Interviewer: A proline sits on a loop at this site, right beside a glutamate. It belongs to our target, a GCN5-related N-acetyltransferase from the Pseudomonas aeruginosa group.

The target sequence is: MEGMRENPVRIRQARAEDAPALSRLAFAAKSVWGYRQAQLEAWREELHVSPEAIQGRPVYLLEDAEGLAGMFALTPEPGAEWELDSLWVAPRAMRKGYGRRLLASAAEHARSAGVSSLRIDADPYAEAFYIAQGAQRYATRPAPIDGEPGRVRPQLRLGLG

The starting design, an 82-residue minibinder, is: PSEEDEKEIRRIIKKIKKELELIRAEVRKIYEVVNNRLKEAQAKYGNGKNGEVIELKAIVKILEKIAKILRDAIMALKKLLN

Computed backbone of the complex, before any changes:
Amino acid sequence: MEGMRENPVRIRQARAEDAPALSRLAFAAKSVWGYRQAQLEAWREELHVSPEAIQGRPVYLLEDAEGLAGMFALTPEPGAEWELDSLWVAPRAMRKGYGRRLLASAAEHARSAGVSSLRIDADPYAEAFYIAQGAQRYATRPAPIDGEPGRVRPQLRLGLG
Amino acid sequence: PSEEDEKEIRRIIKKIKKELELIRAEVRKIYEVVNNRLKEAQAKYGNGKNGEVIELKAIVKILEKIAKILRDAIMALKKLLN
Repeated sequence: MEGMRENPVRIRQARAEDAPALSRLAFAAKSVWGYRQAQLEAWREELHVSPEAIQGRPVYLLEDAEGLAGMFALTPEPGAEWELDSLWVAPRAMRKGYGRRLLASAAEHARSAGVSSLRIDADPYAEAFYIAQGAQRYATRPAPIDGEPGRVRPQLRLGLG
Repeated sequence: PSEEDEKEIRRIIKKIKKELELIRAEVRKIYEVVNNRLKEAQAKYGNGKNGEVIELKAIVKILEKIAKILRDAIMALKKLLN
């Protein structure tokens, strides 16, 4: 019998055919934070990952023994600062350190390209994670939703050394 | 404005944001080409008063300005979408 062998956790570049799975991942991950269903549906199009977006910018995904578990996307820009456009971890895979591994991989990719920092337009639920990784808030932007008229999205910057 | 008008305005804003993102991607591709040529020219002629190096530096600066304008516009549209 070929022995049962756990696949290692790995991060690889996404391909266009990964787009449907990555779209489902992003929506599922955002859904964990207790937003009302109507609000989640309003965001569905923005959370969509298209084959074109995958081909046009660095998009990476993390796989574990159970399959797709996370992703990140970078938006390169002229100059020394890029945007971390998204970073998602599957609900089943939370609390396994995958977010930290994904962010470290994003940072390494950007650093290898000569980038000095990443900007992050973060969901308020994600801010504590980014701060723990060394990001600093430099601004906020208003982002009210039903039931949360004072909601803001923190604007964060992560130095890459 | 009516509820239908608000939905239509949001749809238009999302469409404009998408188009600006596509333009930003094209500006980035052009920047990569021009910046690589600048690096090659600097390696060949130095960073000084060579005409090609001066011209390429100016183009890179223009592309960086265009990218910042696009980023600011995209962020402004995000604020409207909450």

What kind of evidence do we have?

Designer: Every structure and outcome is computed rather than measured, with each design judged at its predicted interface. Each round mutates the working design, meaning the best binder so far, and is compared with it.

Interviewer: What happens with R24Y+Y31I+N82A?

Designer: Binder Arg24 forms salt bridges with target Glu77 and Glu83, and binder Tyr31 rests on that proline, Pro78. The binder's terminal Asn82 lies against target Ala143 and Pro144, hydrogen-bonding to the latter's backbone. The variant underperforms in silico and has no reliable pose. No single mutation can be blamed.

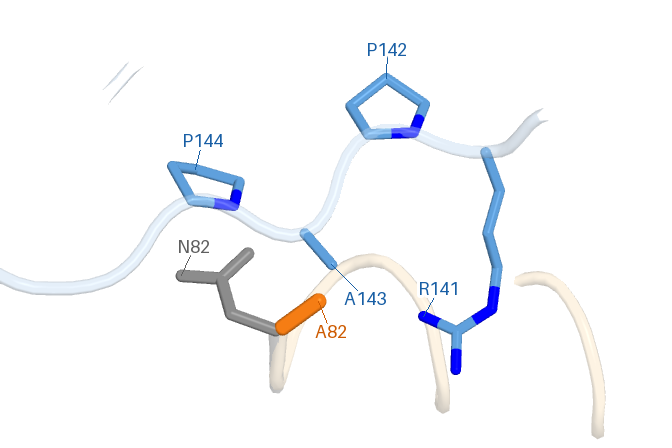
N82A is overlaid on the earlier pose near target Ala143 and Pro144, with the old side chain gray, the new one orange and target residues blue. The close-ups each come from a single predicted structure, whose polar contacts are dashed; only those that persist from model to model count as bonds in the text.

Interviewer: And A67V alone?

Designer: Ala67, on the binder's second helix, also touches target Pro78. Valine underperforms in silico, leaving the binder's placement uncertain. Its branching close to the backbone may fit poorly here.

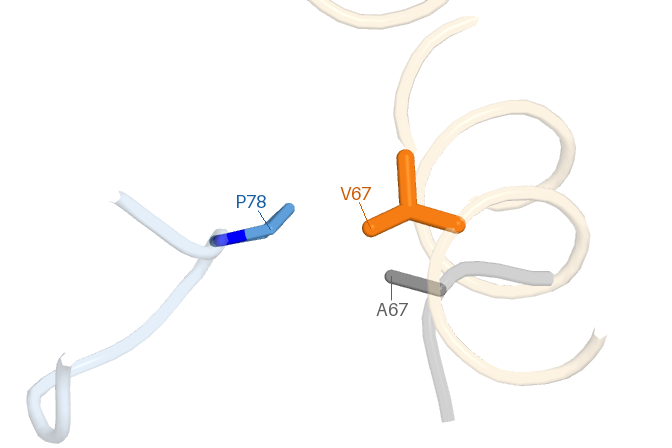
A67V is shown beside target Pro78.

Interviewer: What about R28V+A67M+K78Q?

Designer: Besides Ala67's proline contact, this involves binder Arg28, which touches target Pro76 and hydrogen-bonds to the Gly56 backbone. Binder Lys78 pairs with target Glu83 and Asp121, and its backbone bonds to Arg141. Together the mutations underperform in silico. Without a dependable pose, their effects cannot be traced.

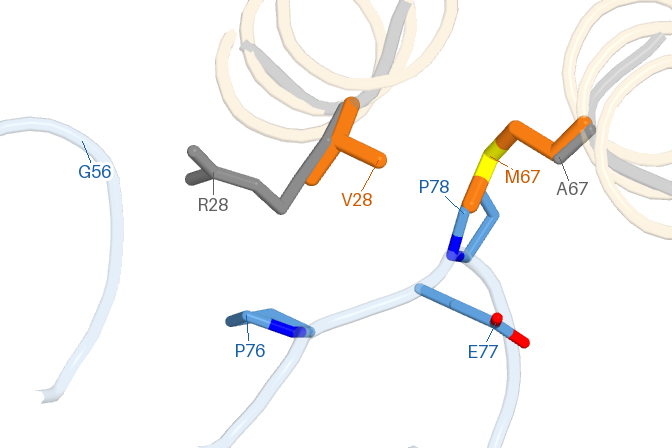
R28V+A67M is overlaid on the earlier pose near target Gly56, Pro76 and Pro78.

Interviewer: How does R24N+E64W+R71S fare?

Designer: It replaces the binder's salt-bridging Arg24, its Glu64 against target Pro78, and its Arg71 against the like-charged target Arg119. This set underperforms in silico, with no convincing placement. Losing the Arg24 bridges may outweigh any relief from repulsion, but nothing isolates that.

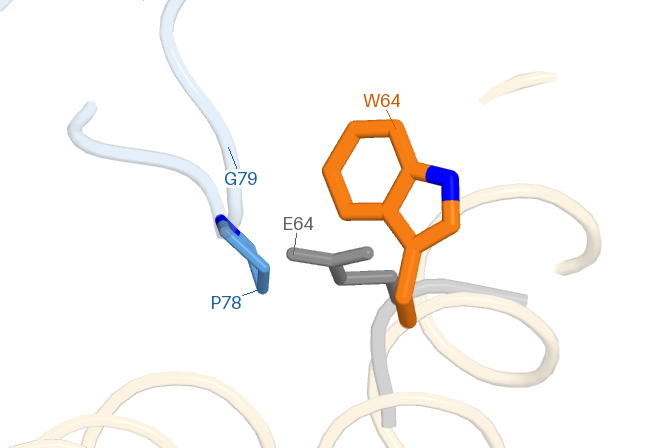
E64W is overlaid on the earlier pose beside target Pro78 and Gly79.

Interviewer: What does E64K do by itself?

Designer: It reverses the charge of a binder residue lying against target Pro78, and the result is level in silico. Lysine keeps that contact, although binder Lys78 loses its backbone bond to target Arg141. Charge seems unimportant here, and the working design stays.

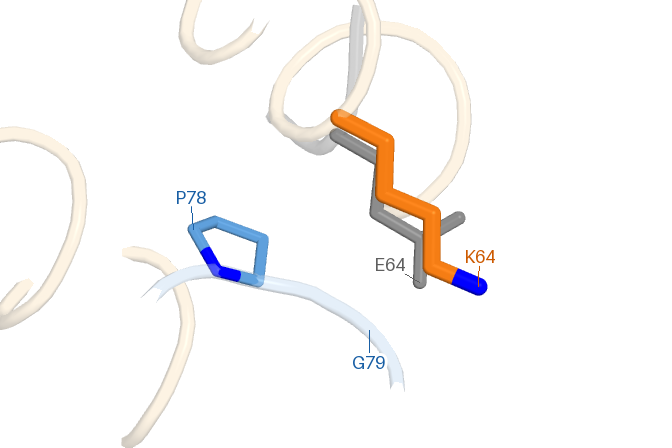
E64K appears with target Pro78 and Gly79.

Interviewer: And N82Y?

Designer: Binder Asn82 holds target Ala143 and Pro144. Tyrosine performs about equally in silico and is not kept. It shifts to target Trp43 and Glu46, while binder Lys14 reaches target Glu45. Binder Lys78 gains a salt bridge to target Glu46 but loses its bond to Arg141, so gains and losses may cancel.

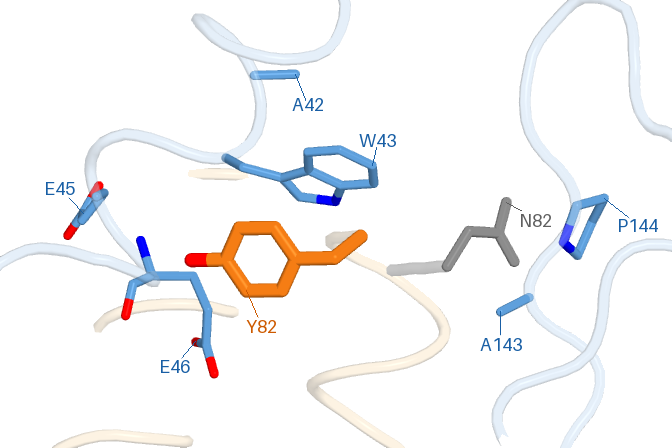
N82Y is shown among target Trp43, Glu46, Ala143 and Pro144.

Interviewer: What comes of L63K+E64N+M75D?

Designer: Binder Leu63 only grazes target Pro78, which binder Glu64 contacts, and binder Met75 lies across target Asp121 and Arg141. The combination underperforms in silico and yields no trustworthy pose. An aspartate near target Asp121 could be repelled, though the other mutations may contribute.

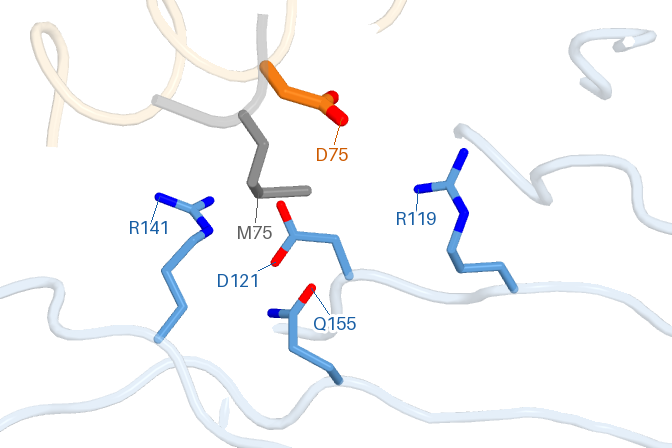
M75D is shown with target Arg119, Asp121, Arg141 and Gln155.

Interviewer: How about R28F?

Designer: Arg28, on the binder's first helix, touches target Pro76 and bonds to the Gly56 backbone. Phenylalanine outperforms it in silico by a wide margin. The ring spreads over target Pro76, Glu77 and Pro78, while binder Arg24 gains contact with target Thr75, and binder Lys14 with target Glu45 and Glu46. Aromatic faces stack well on proline rings, which probably more than repays the lost hydrogen bond. R28F enters the working design.

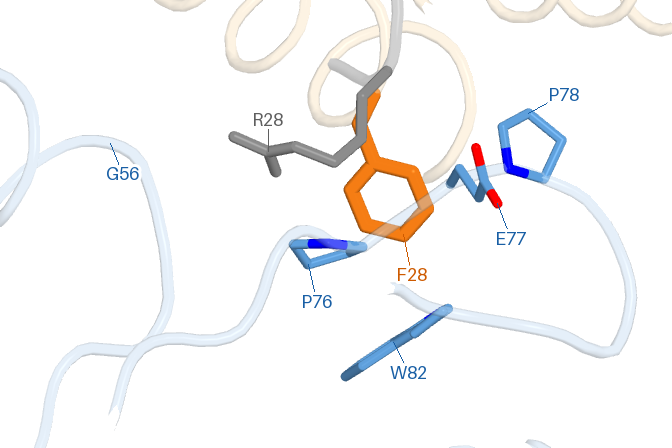
R28F is shown with target Gly56, Pro76, Glu77, Pro78 and Trp82.

Interviewer: What happens with K14H+K78Y+L81M?

Designer: Binder Lys14 bonds to the target's Ala42 backbone and lies along Glu45 and Glu46. Binder Lys78 pairs with target Asp121, and binder Leu81 touches target Glu46. The variant underperforms heavily in silico. His14 scarcely reaches the glutamates, Met81 has no lasting contact, and binder Asn82 loses target Ala143 and Pro144. Tyr78 trades the salt bridge for packing and hydrogen bonds to target Arg141 and Arg153, which apparently cannot offset the combined losses.

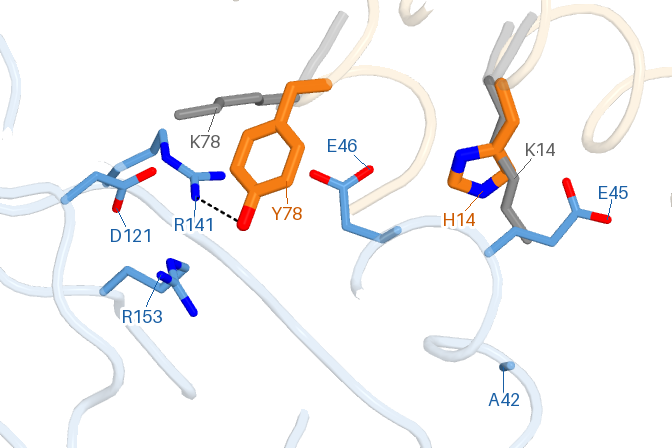
K78Y+K14H is shown with target Glu45, Glu46, Asp121, Arg141 and Arg153.

Interviewer: And N82W?

Designer: Binder Asn82 touches target Ala143 and Pro144, with hydrogen bonds to Pro144 and Arg151. Tryptophan underperforms in silico. It covers target Trp43, Ala143 and Pro144, but those hydrogen bonds vanish, and binder Lys14 leaves target Glu45. As with tyrosine, a ring seems to exchange contacts without a net gain.

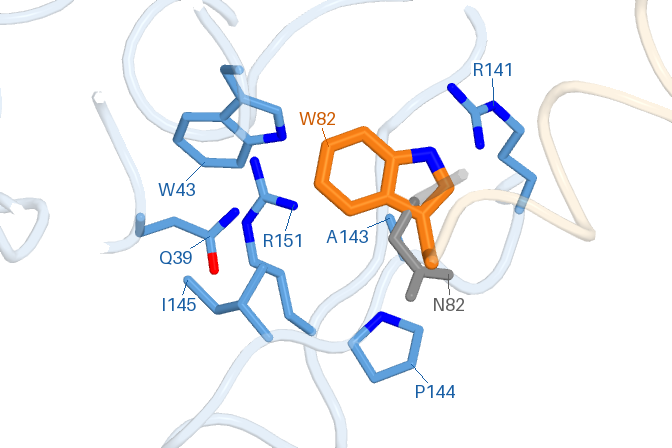
N82W appears among target Trp43, Ala143, Pro144 and Arg151.

Interviewer: What does K79D do?

Designer: Binder Lys79 lies against target Arg141, positive beside positive. The aspartate variant outperforms the working design in silico and replaces it. Asp79 forms salt bridges with target Arg141 and Arg153, and the backbone of binder Leu81 gains a hydrogen bond to target Trp43. Matching this basic patch with an acid is the likely benefit.

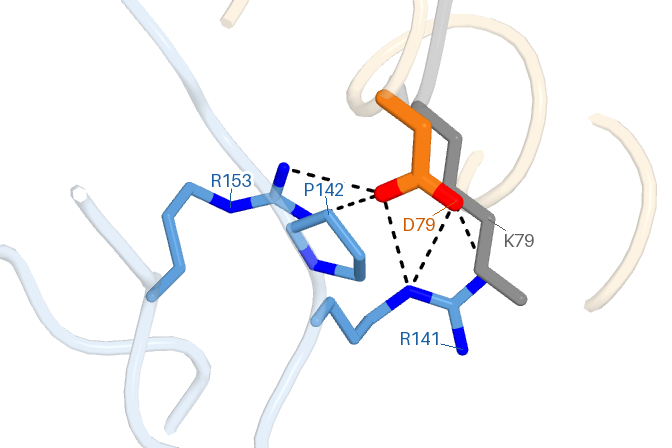
K79D is shown with target Arg141, Pro142 and Arg153.

Interviewer: How does D5E+K14V+E64K fare?

Designer: Binder Asp5 has no persistent contact, binder Lys14 meets target Glu45 and the Ala42 backbone, and binder Glu64 touches target Pro78. The set outperforms in silico, and all three mutations carry forward. Val14 nestles against target Glu45 and Glu46, binder Arg10 reaches target Ala42, and binder Lys18 contacts target Glu46 and bonds to its backbone. Glu5 remains uninvolved and Lys64 keeps the proline. Valine may let the first helix settle closer, but its contribution is not isolated.

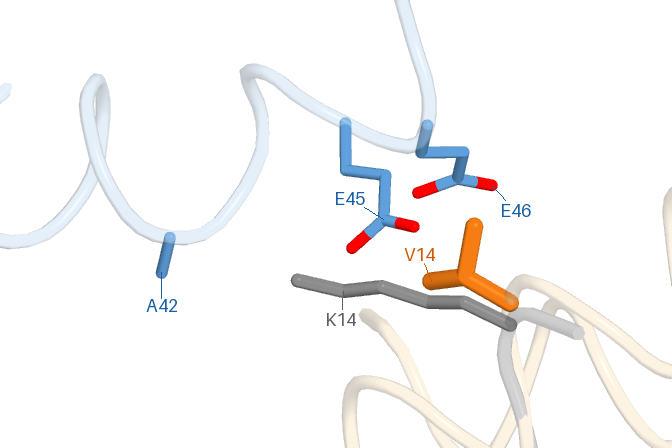
K14V is shown beside target Ala42, Glu45 and Glu46.

Interviewer: What about K49N?

Designer: Lys49 sits in a binder loop with no regular target contact. The outcome is essentially unchanged in silico, presumably because asparagine also stays out of the interface. It is not retained.

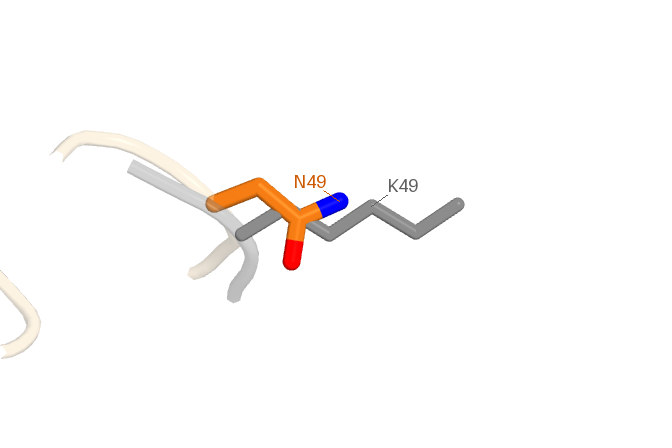
K49N is shown with no target residue near enough to draw.

Interviewer: And Y31F?

Designer: Binder Tyr31 rests on target Pro78. Phenylalanine ties with it in silico and makes the same contact, suggesting that the hydroxyl is dispensable. The working design keeps tyrosine.

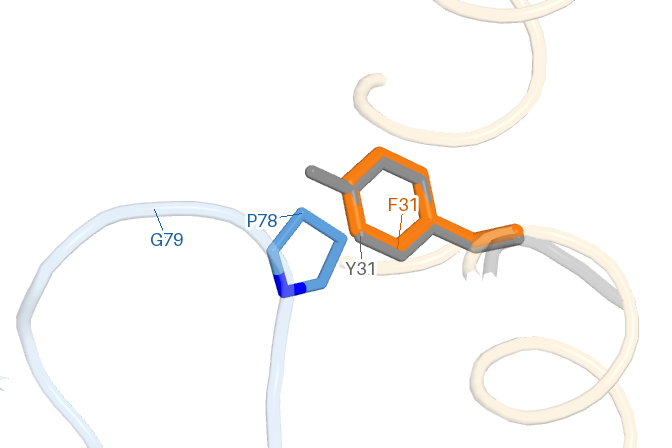
Y31F appears beside target Pro78 and Gly79.

Interviewer: What comes of F28I?

Designer: Binder Phe28 spans target Pro76, Glu77 and Pro78. In silico, isoleucine underperforms. It reaches only Pro76, and binder Arg24 shifts against target Glu77, losing Thr75 and the Glu83 salt bridge while moving away from Arg119. Hydrophobicity alone seems insufficient without the ring's reach and flat face.

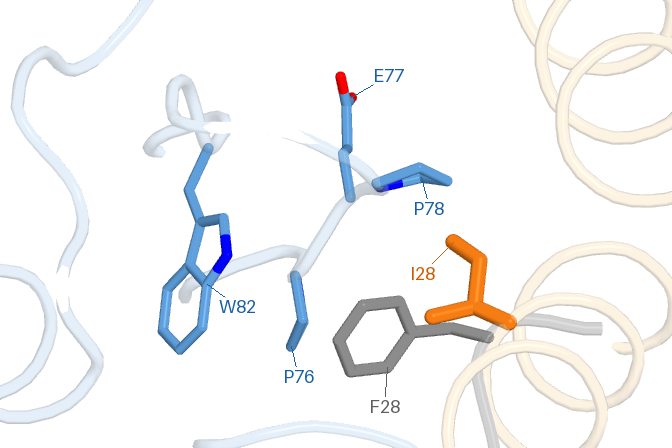
F28I is shown with target Pro76, Glu77, Pro78 and Trp82.

Interviewer: How about K64V?

Designer: Binder Lys64 leans on target Pro78. Valine comes out about even in silico and is not adopted. It preserves the contact, which apparently asks only for some side-chain carbon, as glutamate, lysine and valine all supply.

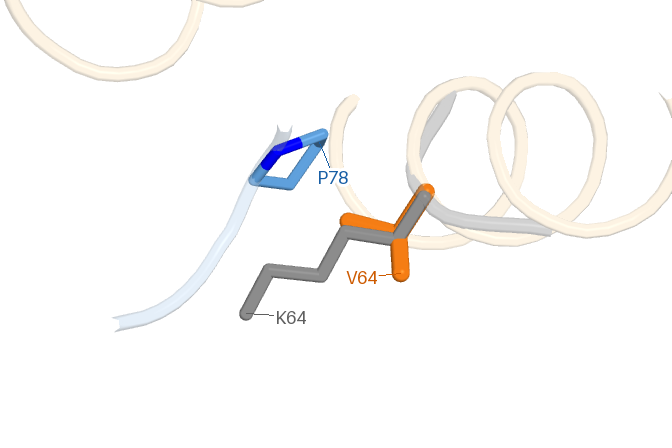
K64V is shown next to target Pro78.

Interviewer: What does Y31M do?

Designer: It replaces the binder's tyrosine on target Pro78 with a flexible chain, and it underperforms sharply in silico. Methionine still touches the proline, but binder Ala67 no longer does. Binder Arg24 and Ala25 lose target Thr75 and Gly56 respectively, although binder Arg71 gains a salt bridge to target Glu83. Since phenylalanine is tolerated, the ring probably helps seat both helices.

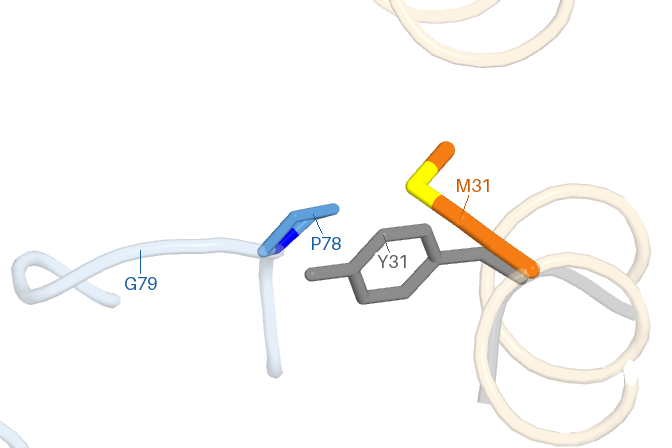
Y31M appears with target Pro78 and Gly79.

Interviewer: And E52V+A58G+A67D?

Designer: Binder Glu52 and Ala58 have no consistent target contact, while binder Ala67 touches target Pro78. The variant roughly matches the working design in silico and is not kept. Val52 and Gly58 stay uninvolved. Asp67 retains the proline contact despite nearing the like-charged target Glu77, and binder Arg24 loses target Thr75. The contrast with A67V may reflect side-chain shape or a more forgiving interface by this round; the contacts do not settle it.

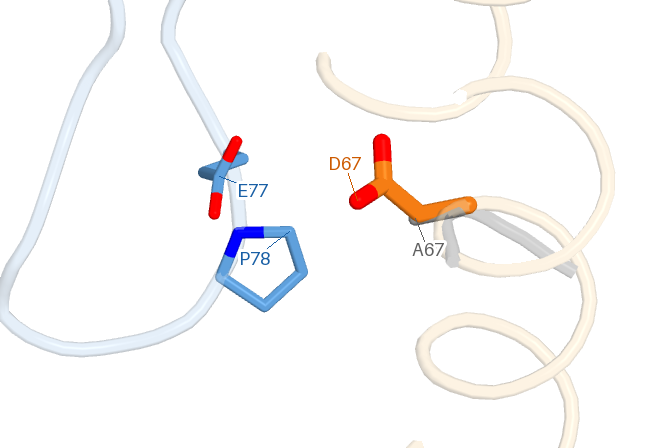
A67D is shown beside target Glu77 and Pro78.

Interviewer: Which design ranks highest overall?

Designer: The one carrying D5E+K14V+R28F+E64K+K79D, which far outperforms the start in silico and has a confidently predicted interface.

Its sequence is: PSEEEEKEIRRIIVKIKKELELIRAEVFKIYEVVNNRLKEAQAKYGNGKNGEVIELKAIVKILKKIAKILRDAIMALKDLLN

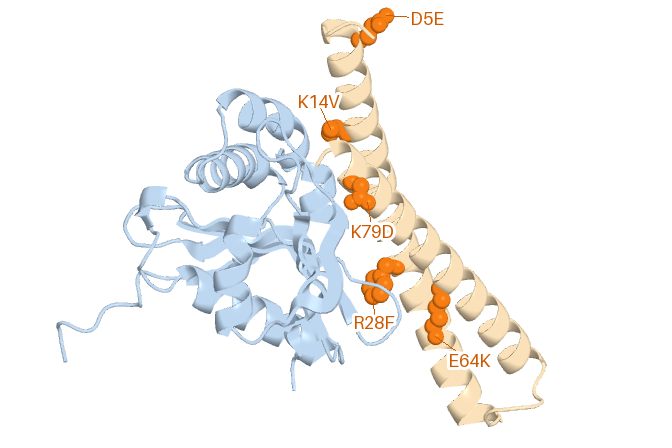
The whole final complex shows the target in pale blue and the binder in pale orange, with side chains that differ from the start as orange spheres.

Interviewer: So what does this target want from a binder?

Designer: The predictions favor aromatic rings against the target's Pro76 to Pro78 loop: phenylalanine at binder position 28, and tyrosine or phenylalanine at 31. They also favor aspartate at binder position 79, facing target Arg141 and Arg153.

The favored design keeps binder Arg24 paired with target Glu77 and Glu83, binder Lys78 with target Asp121, and binder Met75 alongside. It also places binder Val14 against target Glu45 and Glu46. Support for these is less direct, because they change only in combinations.

At the binder's end, Asn82 offers hydrogen bonds, and neither tyrosine nor tryptophan improves on it. Binder position 64 is permissive, while alanine is the safer choice at 67. The predictions argue against valine at 67, tryptophan at 82 and, above all, giving up the rings at 28 and 31, even for other hydrophobic side chains.